The target was a BetI-type transcriptional repressor C-terminal domain-containing protein.

Target sequence: MLSRQVPARERLDAFVDLYLPDGHRDPRWTLWLEVWNRSTTADDETRVRQRELELAWHRDLVALLAEGISRGEFRAVDADRFAVRTRALLDGFGTYLVVGLPGIDREQVLGHVGEHLDTSLLPASSI

Starting nanobody, numbered sequentially along the chain: QVQLVESGGGLVQPGRSLRLSCAASGYTGTIQYEAWYRQAPGKQRELVASIFNGIFTKYADSVKGRFTISRDNGKNTVYLQMNSLKPEDTAVYYCNVMKNLYWGQGTQVTVSS

A model of the two together, with the target as the first chain:
């Protein structure tokens, strides 16, 4: 089966799922946090690569939000500012998961992020 | 619309090699995750290999040391190099991008004497 028309909300859920770590000591996130922790002492190549990845995540999230807004699937928000806030939320929860904070698991994090997205992006007409 | 086209499957003898390719088109943005899954007759679809951001690879235990996933960053194409093929590798191989969001139609790999 080739690709199908995918609702913007489903694409956003996939984005969130990819963004977040698999769990404790996820290798991708462990490296990401190490670079953040040593940002003033990390070598230039590593810092540049990480910034490029962060920009790609941001750009892709903005484009996804803008598409959902243009289709009327999301309410009109400032996509760039919303992306900044959403990535901060994801970074916070992602950090909790990768460090293994007791009482926090991936299902709970997806629930928290999902509620945030539902309450802040769904059109008011859904009231 | 996002479309994934697999190629490179076929019938080969045990011990031989195949290289699968998957070309993605129609995706707006950066493809962060690419994977190959396979499904043998009567079995569930299983992950064979994945690559995240071109760097973080994972492999099923049954293919470690024999298969290599890679991607061409400039062409939105992911590859699976399959060496030392065994009859147990016989399956339909599916390309996947963005963790189960987009799937190809699959390519048959048959390893038999």
């Amino acid at each position: 089966m080739l690709s199908r028309q995918v609702p913007a909300r489903e694409r956003l859920d996939a984005f969130v799922d990819l963004y977040l770590p698999d769990g404790h000591r996820d290798p991708r996130w462990t490296l990401w946090l190490e670079v953040w922790n040593r940002s003033t002492t990390a070598d230039d190549e590593t810092r540049v690569r990480q910034r490029e990845l962060e920009l790609a995540w941001h750009r892709d999230l903005v484009a996804l939000l803008a598409e959902g807004i243009s289709r009327g699937e999301f309410r009109a928000v400032d996509a760039d500012r919303f992306a900044v806030r959403t990535r901060a939320l994801l970074d916070g929860f992602g950090t909790y998961l990768v460090v293994g904070l007791p009482g926090i698991d991936r299902e709970q994090v997806l629930g928290h992020v999902g509620e945030h997205l539902d309450t802040s992006l769904l059109p008011a007409s859904s009231i | 619309q996002v479309q994934l086209v697999e190629s490179g499957g076929g019938l080969v003898q045990p011990g031989r090699s195949l290289r699968l390719s998957c070309a993605a088109s129609g995706y707006t943005g950066t493809i962060q995750y690419e994977a190959w899954y396979r499904q043998a007759p009567g079995k569930q679809r299983e992950l064979v290999a994945s690559i995240f951001n071109g760097i973080f690879t994972k492999y099923a235990d049954s293919v470690k040391g024999r298969f290599t996933i890679s991607r061409d960053n400039g062409k939105n194409t992911v590859y699976l190099q399959m060496n030392s093929l065994k009859p147990e590798d016989t399956a339909v191989y599916y390309c996947n991008v963005m963790k189960n969001l987009y799937w190809g139609q699959g390519t048959q790999v048959t390893v038999s004497s």

All structures were modeled, and every binding outcome is a prediction drawn from those models, not a measurement.

Round 1 tested F52W in the nanobody's CDR2, where F52 lay against target L18, R28 and W57. Predicted affinity decreased sharply. The variant could not be placed reliably on the target, so its contacts were unknown; the larger indole may not have fitted the space occupied by the phenyl ring.

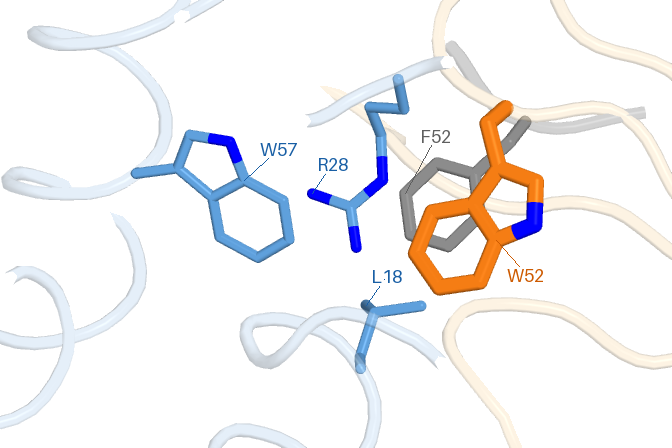
F52W beside target L18, R28 and W57, with the old side chain in gray, the new one in orange and target residues in blue. Throughout, dashed lines are the polar contacts of just the one model drawn; a bond that most other predictions lack is treated as absent in the text.

Round 2 combined Y33H+Y102W. In CDR1, Y33 rested on target L18, while Y102 in CDR3 only grazed target V6 and R11. The pair decreased predicted affinity. H33 still met L18 and W102 brushed R11, but the salt bridge from binder K99 to target D22 disappeared. That loss may have contributed, although neither mutation was tested separately.

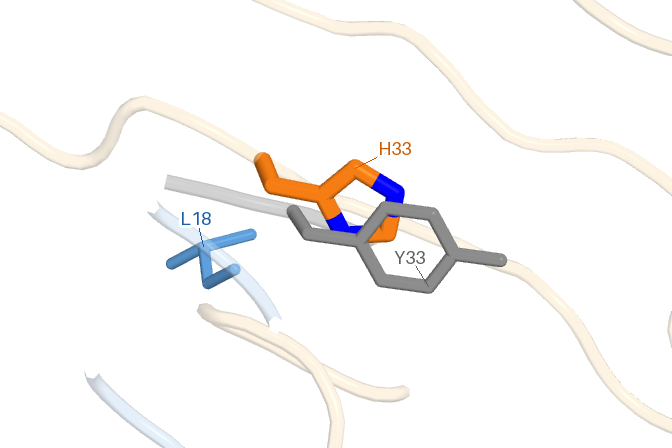
Y33H beside target L18.

Round 3 introduced G29H at a CDR1 glycine in marginal contact with target D60. Predicted affinity increased, and the variant became the parent sequence. H29 itself hardly engaged D60, but binder I31 now packed against target A56 and W57 and formed a backbone hydrogen bond to D60. Binder Q32 left W57, and binder N53 and I55 lost their contacts with target R49. Replacing the flexible glycine probably favored a loop conformation that seated I31 on the target helix.

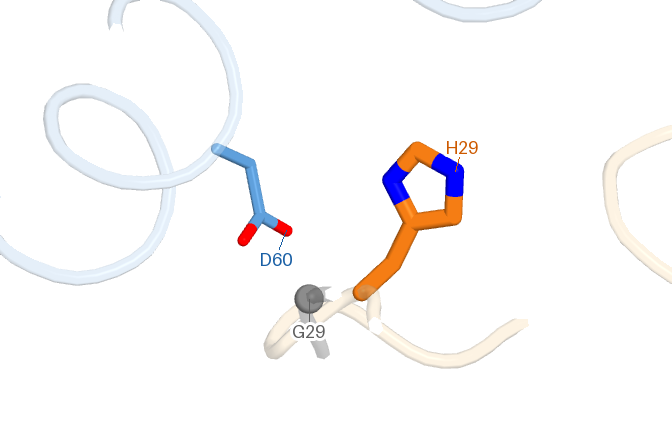
G29H beside target D60.

In round 4, Y33H+L101G altered both the tyrosine on target L18 and a CDR3 leucine lying against target E10, R11 and A14. A large decrease in predicted affinity followed. H33 stayed on L18, G101 kept only a faint contact with A14, and binder K99 again lost its salt bridge to target D22. Both the missing leucine packing and the broken bridge could have mattered.

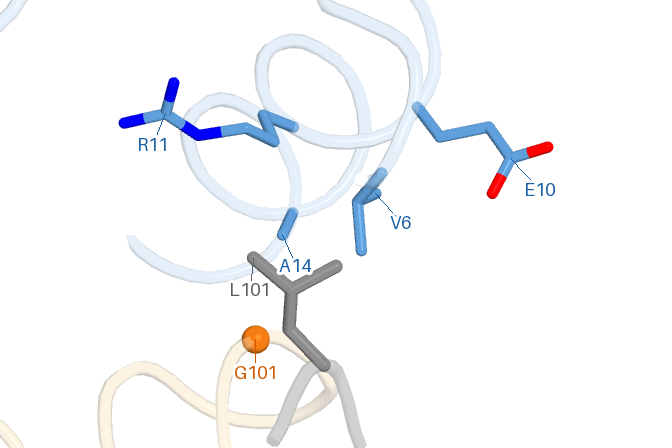
L101G with target V6, E10, R11 and A14.

Round 5 made F52Q, replacing the ring that contacted target L18, R28 and W57. Predicted affinity decreased. Q52 retained only R28, suggesting that a polar amide could not stand in for a phenyl ring against the leucine and tryptophan.

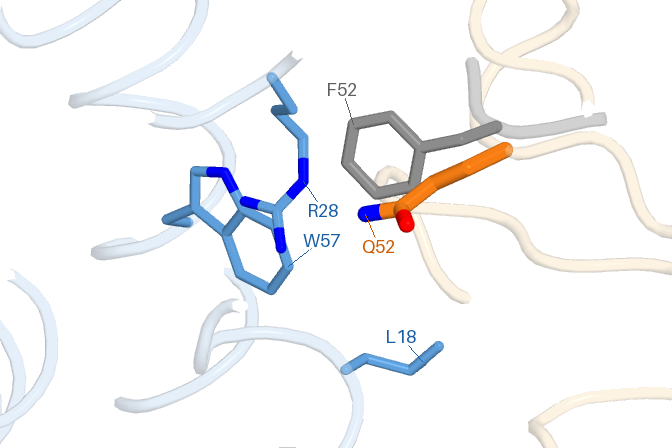
F52Q with target L18, R28 and W57.

Round 6 tested Y33N+F56W. Y33 sat on target L18, and F56 in CDR2 lay against target P27 and R28. Predicted affinity was essentially unchanged, and the parent sequence was kept. N33 maintained the L18 contact, W56 additionally reached target L31, and binder Y102 settled onto target V6. Both mutations may have been neutral, or a gain from one may have offset a loss from the other.

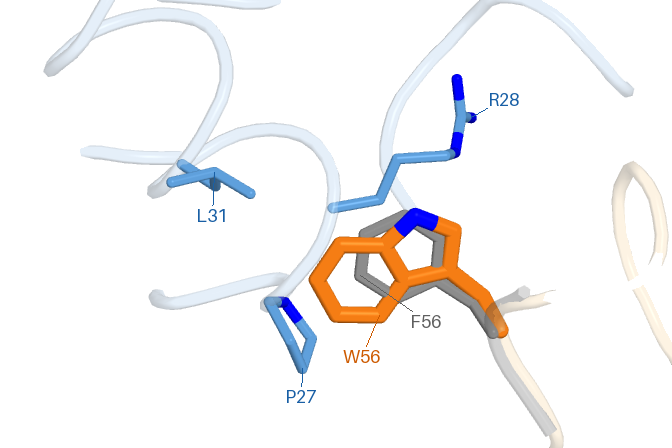
F56W with target P27, R28 and L31.

Round 7 changed the same tyrosine on target L18 through the single mutation Y33E. The result was a decrease in predicted affinity. E33 still packed against L18, so the contacts did not explain the outcome. One possibility is that a carboxylate was costly to desolvate beside a hydrophobic residue.

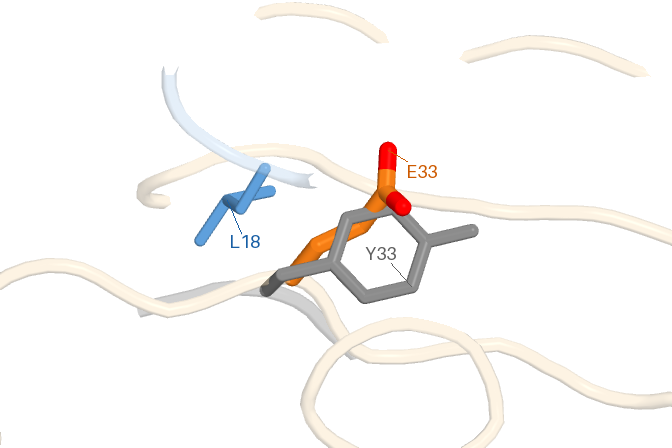
Y33E beside target L18.

Round 8 introduced T30N in CDR1. T30 contacted target A56 and hydrogen-bonded to target D60 through both backbone and side chain. Predicted affinity stayed about level, and the mutation was not carried forward. N30 preserved these interactions and also packed against D60, while binder L101 lost contact with target E10. Another small polar residue could apparently do the threonine's job.

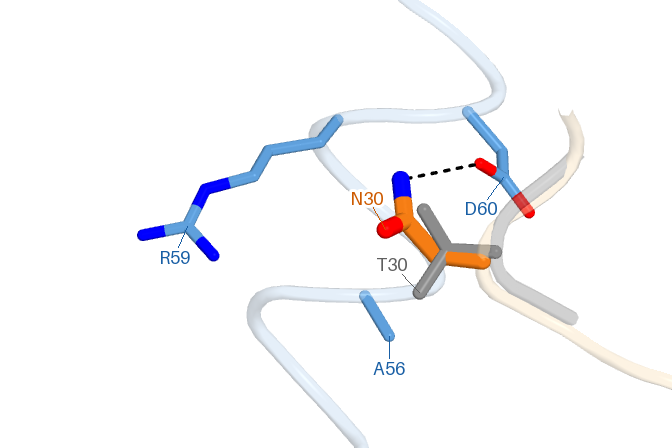
T30N with target A56, R59 and D60.

In round 9, F52P put proline in place of the phenylalanine on target L18, R28 and W57. Predicted affinity decreased greatly. P52 made no lasting contact with the target, so lost aromatic packing was the likely cause, perhaps compounded by proline's constraint on the CDR2 backbone.

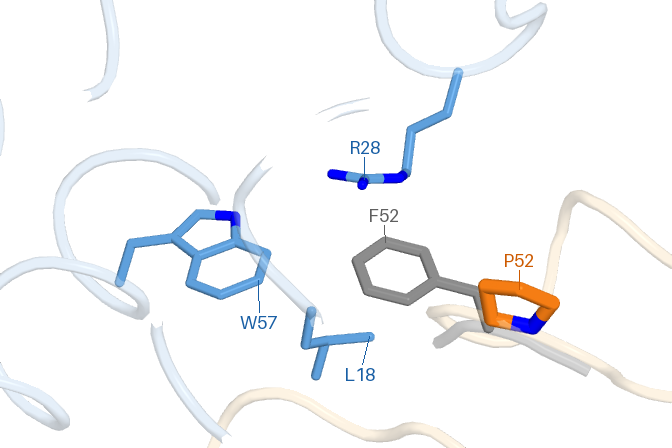
F52P with target L18, R28 and W57.

Round 10 tested L101G alone, at the leucine contacting target E10, R11 and A14. This produced a large decrease in predicted affinity. G101 merely skimmed target V6 and A14. The mutation was thus damaging without the Y33H that accompanied it in round 4, probably because glycine has no side chain to cover this helix face.

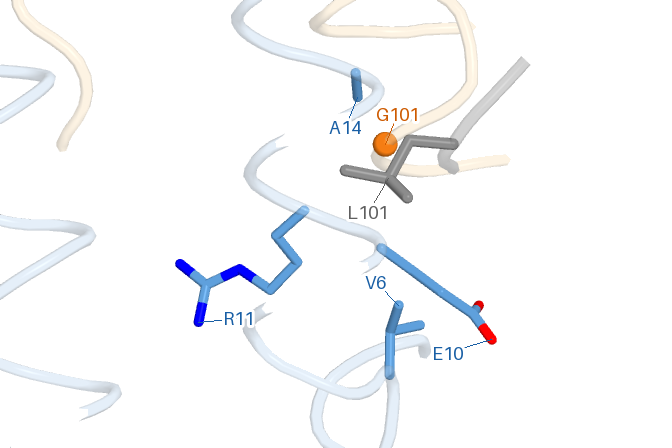
L101G with target V6, E10, R11 and A14.

Round 11 made T30K at the threonine that touched target A56 and hydrogen-bonded to target D60. Predicted affinity decreased. The nanobody shifted, leaving K30 in glancing contact with target E52 and A56. Binder Y27 picked up D60 and binder H29 met A56, but binder I31 lost its hold on target A56, W57 and D60. Unlike asparagine, the long lysine seemed unable to sustain the close hydrogen bonding, despite a charge complementary to D60.

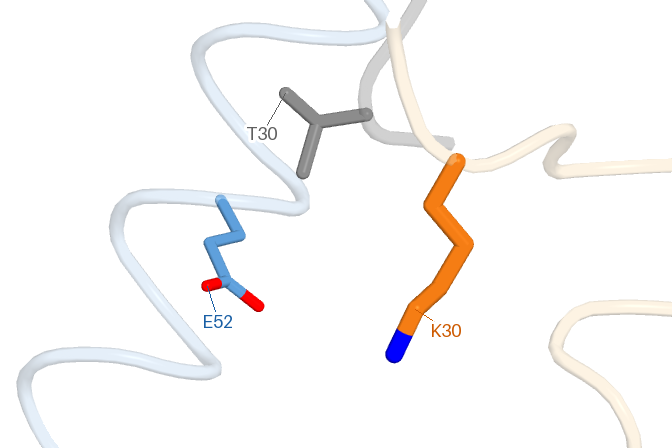
T30K near target E52, with the earlier binder superimposed on the variant's pose.

Round 12 combined I31E+L101K. In CDR1, I31 lay against target A56 and W57 with its backbone bonded to target D60, while L101 covered target E10, R11 and A14. Predicted affinity decreased steeply. Modeling gave no dependable placement for the variant. Charged residues at two sites of hydrophobic packing were a plausible cause, but their effects could not be separated.

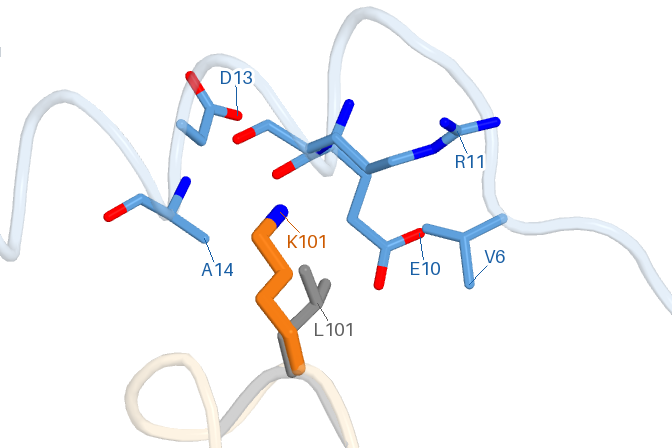
L101K with target V6, E10, R11, D13 and A14, with the variant superimposed on the earlier design's pose.

Round 13 tested H29L+Q32R in CDR1. H29 only brushed target D60, and Q32 had no persistent target contact. Predicted affinity increased, making this variant the parent sequence. L29 packed against target D60 and L64, whereas R32 found no steady partner. In CDR3, M98 moved from target L18 to target A14 and F15. The added hydrophobic contact at L29 offered the simplest explanation, though R32 might have contributed through longer-range attraction to acidic target residues.

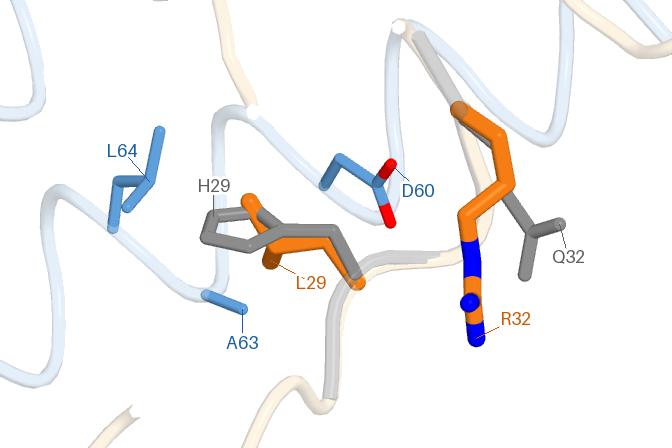
H29L+Q32R with target D60, A63 and L64.

Round 14 introduced F52S where the phenyl ring still met target L18, R28 and W57. There was a large decrease in predicted affinity. S52 made no stable contact, binder T30 lost its packing on target A56, and binder I31 came away from A56 and W57. Binder R32 gained a salt bridge to target D60, a hydrogen bond to the A56 backbone and contact with W57, but these apparently could not replace the lost packing.

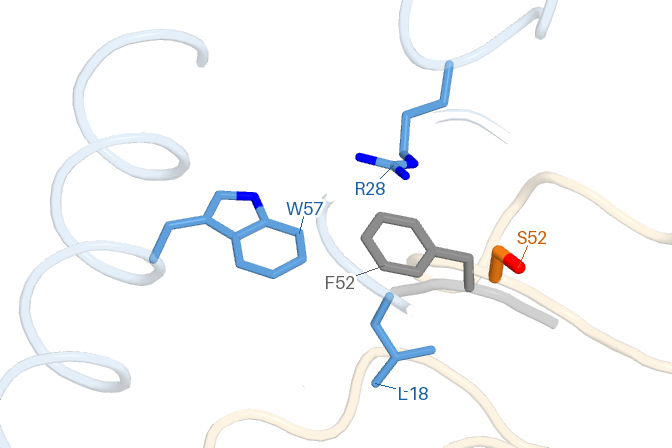
F52S with target L18, R28 and W57.

In round 15, F52S+Y102L changed that same ring together with the CDR3 tyrosine now resting on target V6. Predicted affinity again decreased sharply. S52 scarcely reached target L18, and L102 only grazed V6. Binder K99 gained a salt bridge to target D17, while binder M98 lost target F15. Given round 14, F52S was probably enough to account for the outcome.

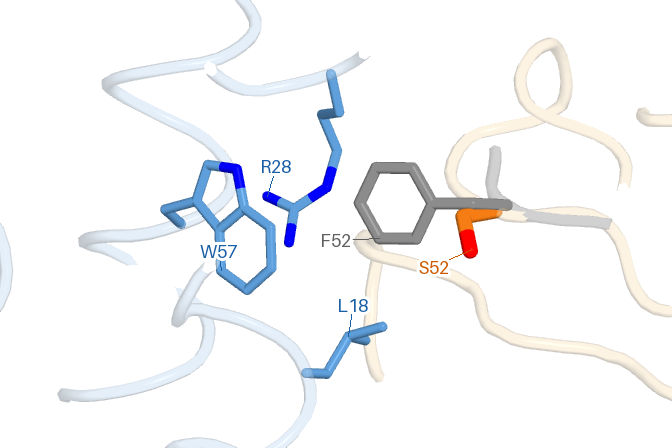
F52S in the double variant, with target L18, R28 and W57.

Round 16 tested L101V+Y102L. L101 spanned target V6, E10, R11 and A14, and Y102 also contacted V6. Together the mutations decreased predicted affinity. V101 kept only V6 and A14, and L102 moved to target S3. Elsewhere, binder Q1 met target R4, binder M98 exchanged target F15 for R11, and binder K99 formed a salt bridge to target D17. Valine's shorter reach was a likely factor, consistent with L101G, although Y102L may have shared responsibility.

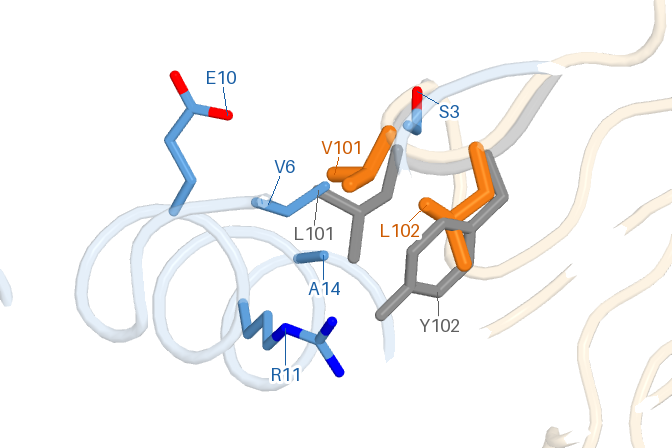
L101V+Y102L with target S3, V6, E10, R11 and A14.

The best design was the parent sequence from round 13, carrying G29L+Q32R relative to the starting nanobody. Its predicted affinity was greatly increased over the start, and its interface was modeled with confidence.

Final sequence: QVQLVESGGGLVQPGRSLRLSCAASGYTLTIRYEAWYRQAPGKQRELVASIFNGIFTKYADSVKGRFTISRDNGKNTVYLQMNSLKPEDTAVYYCNVMKNLYWGQGTQVTVSS

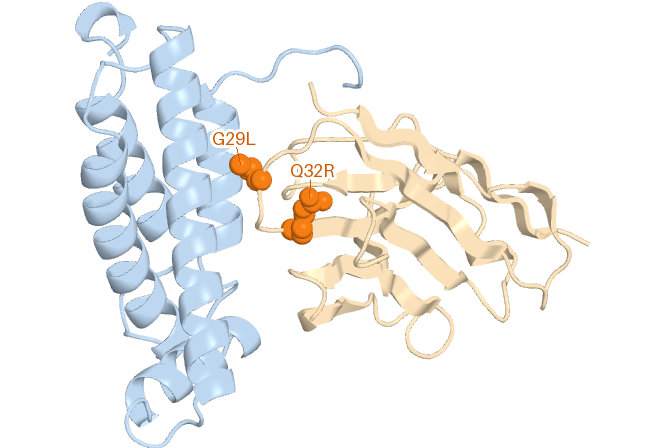
The final complex, with the target in pale blue, the binder in pale orange and the G29L+Q32R side chains as orange spheres.

Overall, the predictions favored well-fitted hydrophobic side chains from all three CDRs, supported by polar contacts to target D60 and D22. Binder position 52 was best served by phenylalanine against target L18, R28 and W57, and position 101 by leucine across target V6, E10, R11 and A14. In CDR1, the favored arrangement had L29 on target D60 and L64, a small hydrogen-bonding threonine or asparagine at position 30, and I31 on target A56 and W57. R32 accompanied L29, but its own value was unresolved.

Around these positions, binder Y33, F56, M98 and Y102 supplied further packing, with Y33N+F56W tolerated as a pair, and binder K58 and K99 formed salt bridges to target D22. The predictions disfavored a bulkier ring, a polar residue or proline at binder position 52, glycine at 101, lysine at 30, glutamate at 33, and charges introduced together at 31 and 101. New salt bridges elsewhere did not restore predicted affinity when packing at 52 or 101 was lost.